The starting design was a 75-residue minibinder that laid two helices against its target, a PPC domain-containing protein from Actinomycetes. Every structure and binding outcome described here was predicted by computation, and none was measured.

Target sequence: MIVFEVLSGELVDGLSRQAAEAGITDAAIVSLIGAADSFTVSTMPEGDALKDNITKYDLPGEMTGTGEIRNGLVHLHVVMGVEGDRAIAGHLHESVIGTHFARAYAIPTA

Starting design: NSGLSRKEQLQQAIERTAKNIGKMQATLEKVTAEFKEESGGNFTKYQLKQLKRLARTIAGLVADLESLLEQLAAV

In silico complex, binder last:
Amino acid sequence: MIVFEVLSGELVDGLSRQAAEAGITDAAIVSLIGAADSFTVSTMPEGDALKDNITKYDLPGEMTGTGEIRNGLVHLHVVMGVEGDRAIAGHLHESVIGTHFARAYAIPTA
Amino acid sequence: NSGLSRKEQLQQAIERTAKNIGKMQATLEKVTAEFKEESGGNFTKYQLKQLKRLARTIAGLVADLESLLEQLAAV
């Protein structure tokens, strides 16, 4: 098991870079934990699973997630806890880390 | 690691970084071919974003290699 920690910057780029530095192109991300200063997620419209509704949130979120690395590309699904005890969930496209951290626990598959 | 000189640590880091650059270049070639097949020859906006991310990762490793070589020259 390998732990990737991102303390600042864009999370998906940071994980992609650390995986490459470790020589990892394929892995399961079994746990993602942290907090983001901002994040962008996508969900599917009710009528069309082949399309994406992409929304940027300029607000902090408590991060929980899982994902994978496939052919060097990081794919994350998250639930972001936000003010008012609400959850915003989806495919994570970008997340700015700065105030806190993010940690991904990865199991290499190739 | 604790038993290695700075020179030896730099040489090992250079070798690892060079190996990882090669691996990521092969990955970029594989992903490019895979995306081209999936899209019928024209990359989608999402595919281009992912290819750009792989390219940025490779560029970062190349910059690391250059920095390591400069540090080794200063030892």

The binder's second helix ran along a target helix, pairing Arg53, Arg56 and Asp64 with a charged patch formed by the target's Glu10, Asp13 and Arg17. Binder Leu61 rested on target Ala20 and Glu21, while binder Gln50 and Leu54 met target Leu73 on a nearby strand. The binder's first helix covered the end of the target helix and the loops bearing Gly23, Thr25 and Asn71. Each trial mutated the best design so far, called the parent sequence.

Trial 1, E34Y/R53E, was computed to be strongly unfavorable. Arg53 had formed salt bridges with target Glu10 and Asp13 and leaned on Val12 and Ser16, whereas glutamate only grazed target Leu73. On the first helix, Tyr34 lost a faint contact with target Asn71. Repulsion between Glu53 and the acidic patch was a plausible cause, although the two mutations were not separated.

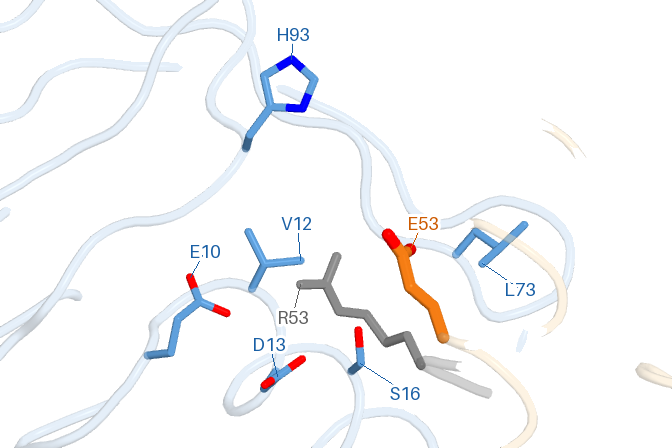
R53E beside target Glu10, Val12, Asp13, Ser16 and Leu73, with the old side chain in gray, the new one in orange and target residues in blue. In every panel, a dashed line is a polar contact in that particular model; the description keeps to bonds found in a majority of the models.

In trial 2, L61Y made the design far less likely to bind, by the model. Leucine had fitted against target Ala20 and Glu21, but the tyrosine variant could not be placed with confidence. An alanine lets a neighboring helix approach closely, so there may have been too little room for a rigid ring.

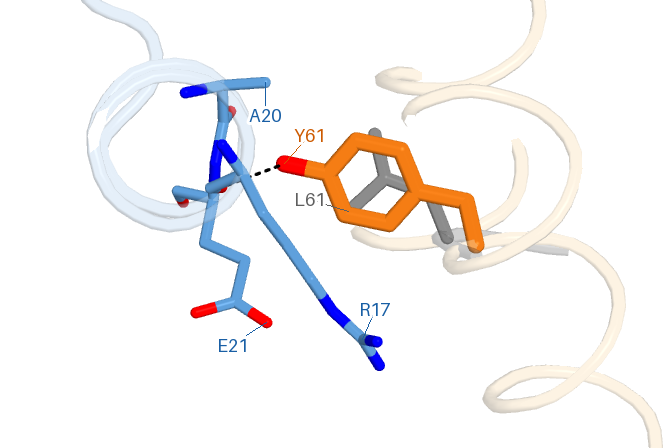
L61Y with target Arg17, Ala20 and Glu21.

Trial 3, L61M, was computed to be neutral, and the parent sequence kept leucine. Methionine stayed on target Ala20 but let go of Glu21. Elsewhere, binder Tyr46 gained a hydrogen bond to target His75, and binder Thr57 settled against target Arg17. A flexible, nonpolar chain could apparently stand in for leucine.

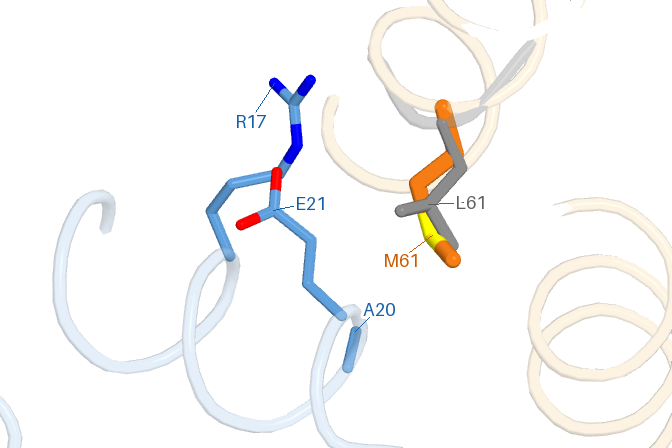
L61M with target Arg17, Ala20 and Glu21.

With L54V/L61K, trial 4 was much less likely to bind, by the model. The two leucines had covered target Gly72 and Leu73, and Ala20 and Glu21, respectively, and no reliable binding arrangement emerged without them. Shortening one hydrophobic contact or burying a charge at the other could each have been responsible.

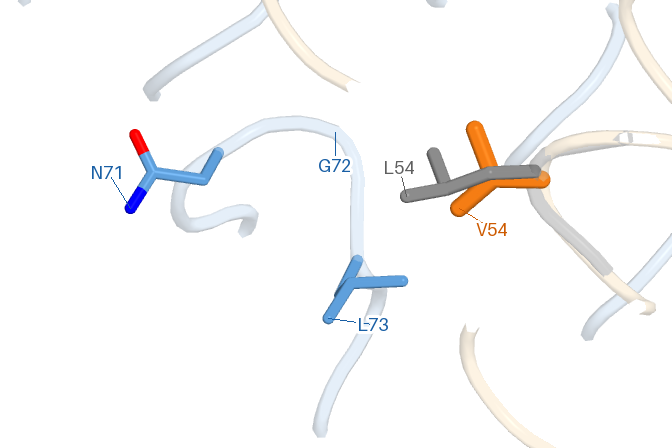
L54V near target Asn71, Gly72 and Leu73, with the variant laid onto the earlier design's pose.

R56I, in trial 5, was computed to be unfavorable. Arg56 had reached from the second helix to form a salt bridge with target Asp13, and isoleucine found no lasting partner. Short and uncharged, it presumably had nothing to offer that carboxylate.

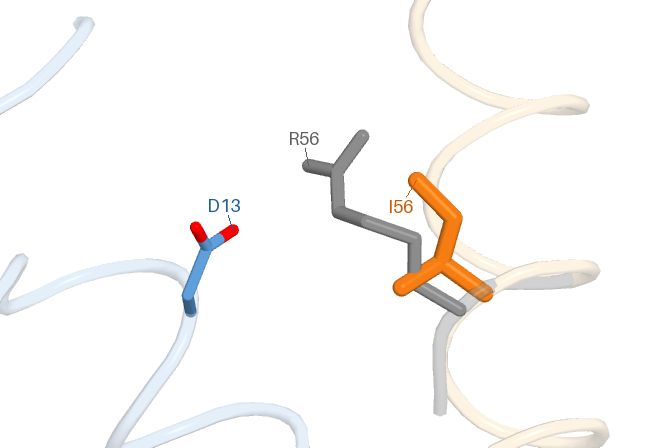
R56I with target Asp13.

Trial 6 introduced L48K/Q50N, which was computed to be favorable and became the parent sequence. Both positions lay on the second helix. Residue 48 made no persistent target contact as either leucine or lysine, and Asn50 lay against target Leu73 just as glutamine had. The contacts did not explain the gain, and neither mutation could be credited alone.

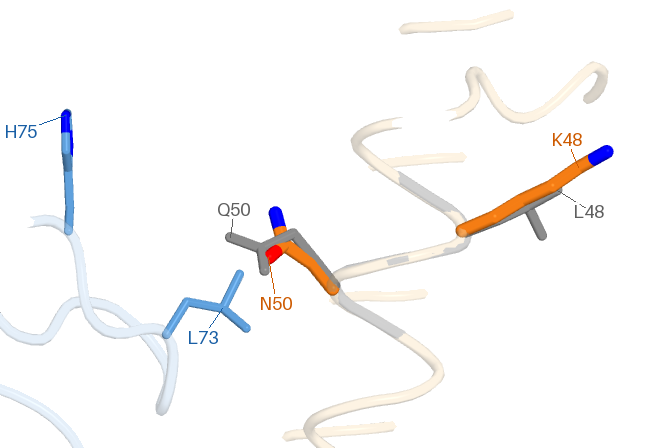
Q50N and L48K, with target Leu73 and His75.

In trial 7, R53K left the design about as likely to bind, by the model, and was not kept. Lysine lay against target Leu73, giving up arginine's salt bridges to Glu10 and Asp13 and its contacts with Val12 and Ser16. Binder Lys30 also stopped packing against target Asn71. Those bridges thus seemed dispensable when the positive charge remained, suggesting that their loss alone did not account for trial 1.

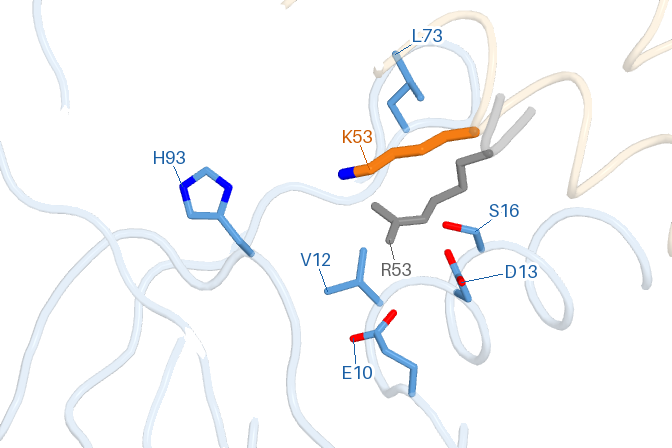
R53K among target Glu10, Val12, Asp13, Ser16 and Leu73.

Trial 8, E34A, made no appreciable computed difference, so glutamate stayed. In the parent sequence, Glu34 now formed a hydrogen bond to target Asn71, which alanine could not maintain. A polar contact at the rim of an interface competes with water, and this one was probably worth little.

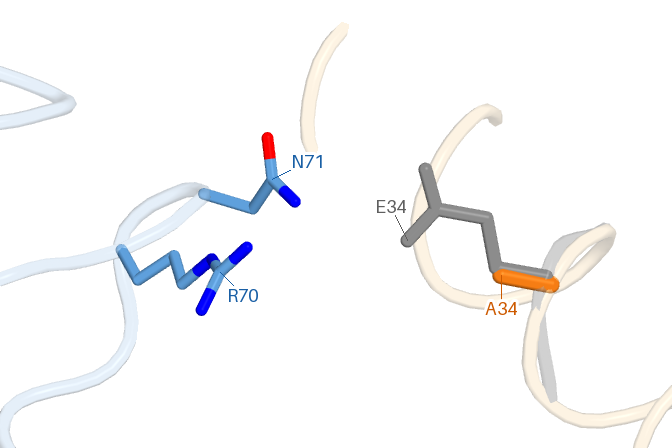
E34A with target Arg70 and Asn71.

The G60N mutation of trial 9 made binding less likely, by the model. The backbone of Gly60 had formed a hydrogen bond with target Arg17, whereas asparagine merely rested against that residue, and binder Arg53 lost its contact with target Ser16. Adding a side chain here may have disturbed the close approach of the binder and target helices.

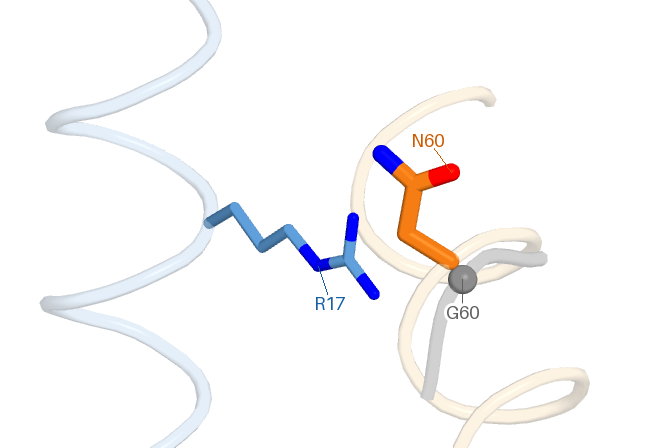
G60N with target Arg17.

Trial 10, T57V, was computed to be favorable and was carried forward. Thr57, in the middle of the second helix, had only brushed target Ser16, Arg17 and Ala20, while valine packed against Ser16 and Arg17. Valine has nearly the shape of threonine, with a methyl in place of the hydroxyl. That probably suited a sheltered spot beside the aliphatic stem of the target's arginine.

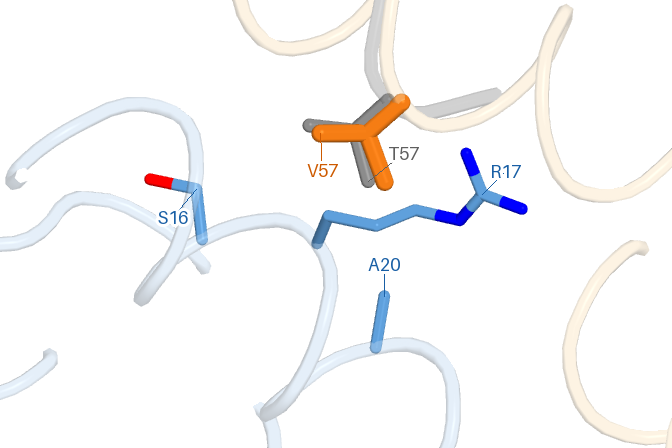
T57V with target Ser16, Arg17 and Ala20.

E15A was computed to be neutral in trial 11, leaving the parent sequence unchanged. Neither side chain at this first-helix position engaged the target. Binder Phe35 picked up a contact with target Leu73, without evident benefit.

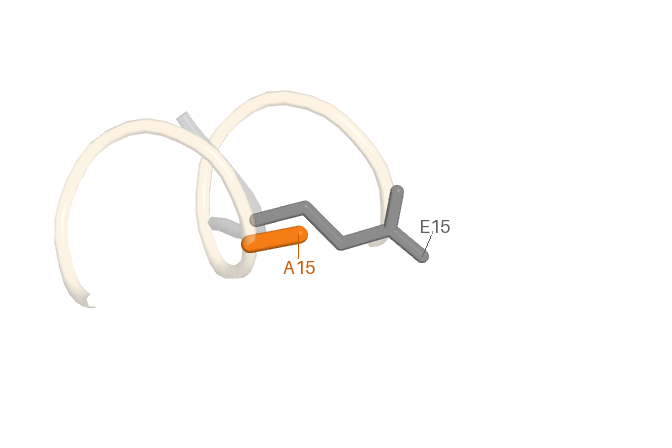
E15A, with no target residue close enough to be drawn.

Trial 12 combined K49F/R56Y and was computed to be highly unfavorable. Lys49 had paired with target Glu94 and Arg56 with target Asp13, and neither aromatic replacement held a contact. The result agreed with trial 5 in suggesting that these acidic sites preferred basic partners, though the share due to K49F remained unknown.

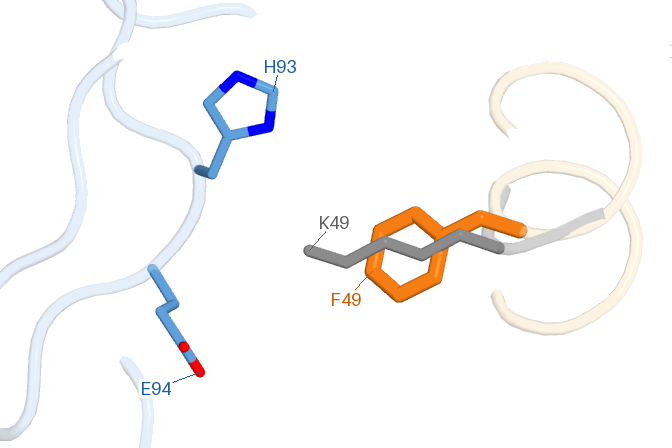
K49F with target His93 and Glu94.

After E29A in trial 13, binding was about as likely as before, by the model, and the mutation was dropped. Position 29 on the first helix had no regular target partner with either residue, so there was apparently little to gain or lose.

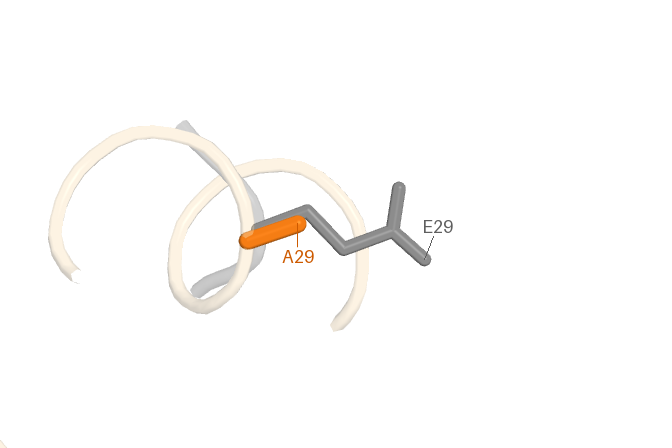
E29A, with no target residue near enough to show.

In trial 14, T27A made the design more likely to bind, by the model, and entered the parent sequence. Alanine kept threonine's contact with target Asn71, and the changes came around it. Binder Asn20 and Val31 gained contacts with target Gly23 and Leu73, respectively, and binder Glu34 formed a salt bridge with target Arg70. In exchange, binder Lys23 left target Thr25, and binder Lys30 lost its hydrogen bond to Asn71. The smaller, helix-favoring residue may have let the first helix seat better against the target's loops.

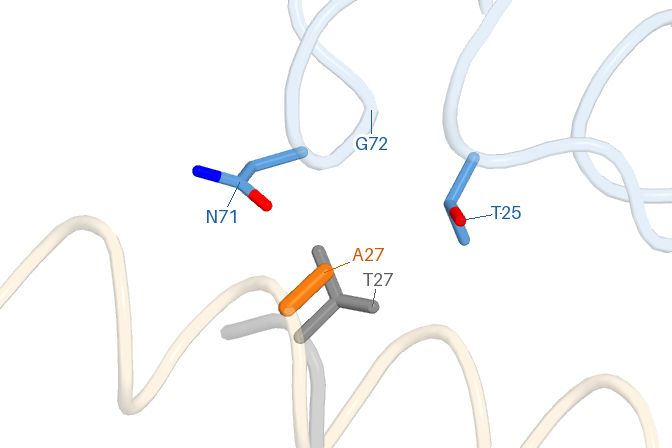
T27A with target Thr25, Asn71 and Gly72.

Trial 15, N20Y/E34L, was computed to be unfavorable. Tyr20 spread over target Glu21, Ala22 and Gly23 but gave up asparagine's hydrogen bond to the Glu21 backbone. Leu34 lost the bridge to target Arg70 and scarcely reached Asn71. Binder Lys23 regained target Thr25, while binder Gly60 lost its bond to target Arg17. The added packing seemingly did not repay the lost polar contacts, but neither mutation was tested alone.

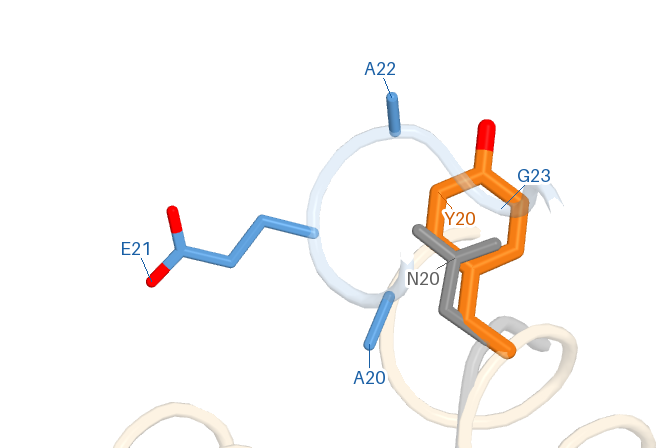
N20Y with target Ala20, Glu21, Ala22 and Gly23.

For F35Y, in trial 16, the computed outcome was essentially unchanged, and phenylalanine was retained. Either ring only skimmed target Leu73, so the hydroxyl appeared to add nothing. Contacts of binder Asn20 with target Gly23 and binder Leu61 with target Ala20 lapsed at no clear cost.

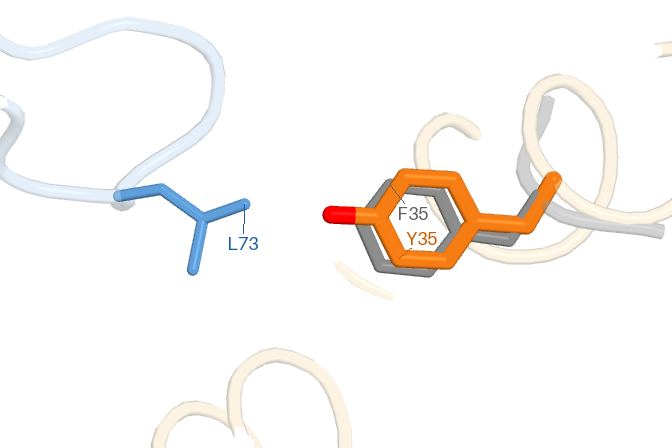
F35Y with target Leu73.

Trial 17, V31I, was computed to be neutral and was not adopted. Isoleucine touched target Asn71 and Leu73 as valine had. Binder Ala27 gained a contact with target Thr25, while binder Gly60 and Asp64 lost their hydrogen bond and salt bridge to target Arg17. The site seemed to have room for an extra carbon, and the contacts left unclear why the losses at Arg17 were tolerated.

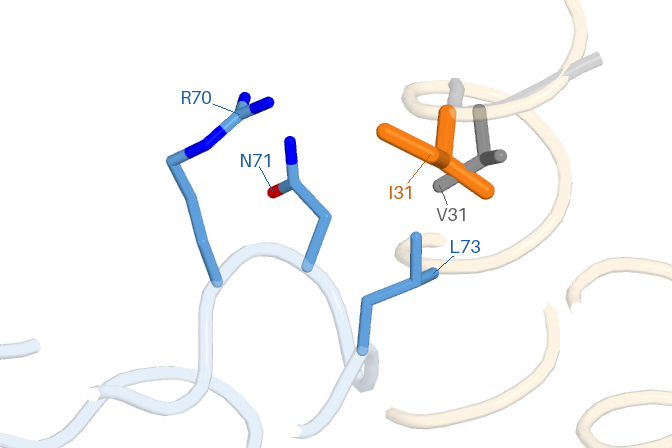
V31I with target Arg70, Asn71 and Leu73.

L61H, in trial 18, left the design far less likely to bind, by the model. Histidine hardly met target Ala20 and no longer lay against Glu21. On the first helix, Asn20 lost its hydrogen bond to target Glu21, and both Asn20 and Lys23 stopped packing against target Gly23. New contacts from binder Tyr46 to target Ile54 and from binder Val57 to target Ala20 did not compensate. As with tyrosine, a rigid, partly polar ring appeared ill suited to this site.

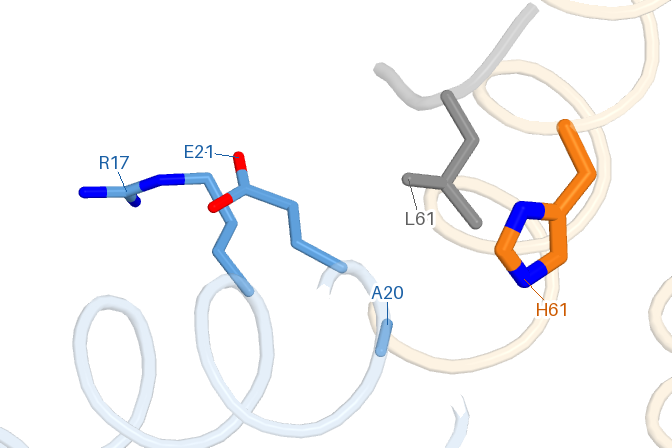
L61H with target Arg17, Ala20 and Glu21.

In trial 19, N50L was computed to be neither favorable nor unfavorable, and asparagine stayed. Leucine rested on target Leu73 as asparagine had, and binder Tyr46 gained a hydrogen bond to target His91. Position 50 seemed to accept polar and nonpolar side chains alike.

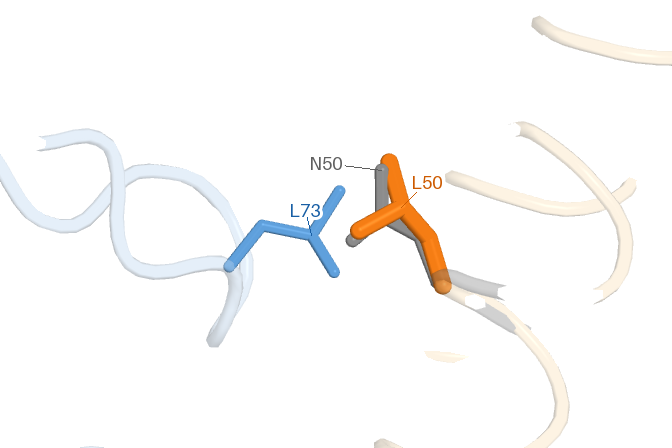
N50L with target Leu73.

The best design overall was that of trial 14, carrying T27A/L48K/Q50N/T57V. It was far more likely to bind than the starting design, by the model, and its interface was predicted with confidence.

Final design: NSGLSRKEQLQQAIERTAKNIGKMQAALEKVTAEFKEESGGNFTKYQKKNLKRLARVIAGLVADLESLLEQLAAV

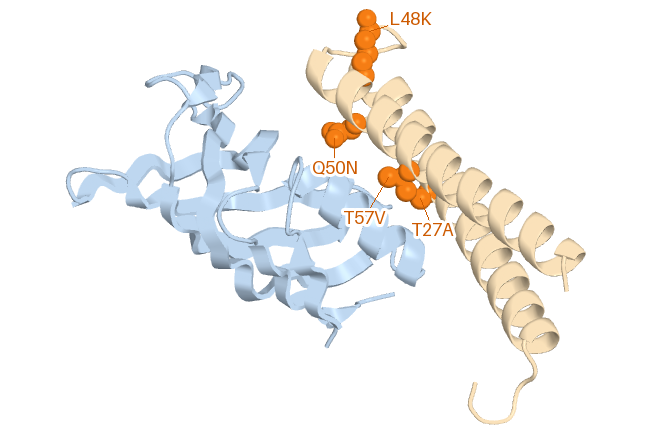
The whole final complex, with the target in pale blue, the binder in pale orange and the side chains that differ from the start as orange spheres.

Against this target, the predictions favored a close, aliphatic center bordered by complementary charges. Binder position 61, over target Ala20 and Glu21, called for leucine or methionine, and variants with tyrosine, histidine or lysine there fared much worse, the last alongside L54V. Compact residues did best at the other snug sites: valine at 57 against target Ser16 and Arg17, glycine at 60 beside Arg17, and alanine at 27 against Asn71. Binder Val31 and Leu54 covered target Leu73, with isoleucine also acceptable at 31.

Around that center, the predictions favored basic binder residues facing the target's acids: arginine at 56 for Asp13, arginine or lysine at 53 and, less certainly, lysine at 49 for Glu94. Asparagine at 20, bonded to the target backbone, also appeared worth keeping, whereas binder positions 15, 29, 34, 35 and 50 tolerated the single mutations tried. The changes to avoid, by the model, were polar rings or charge at 61, added bulk at 60, loss of the basic side chain at 56, and probably an acid at 53.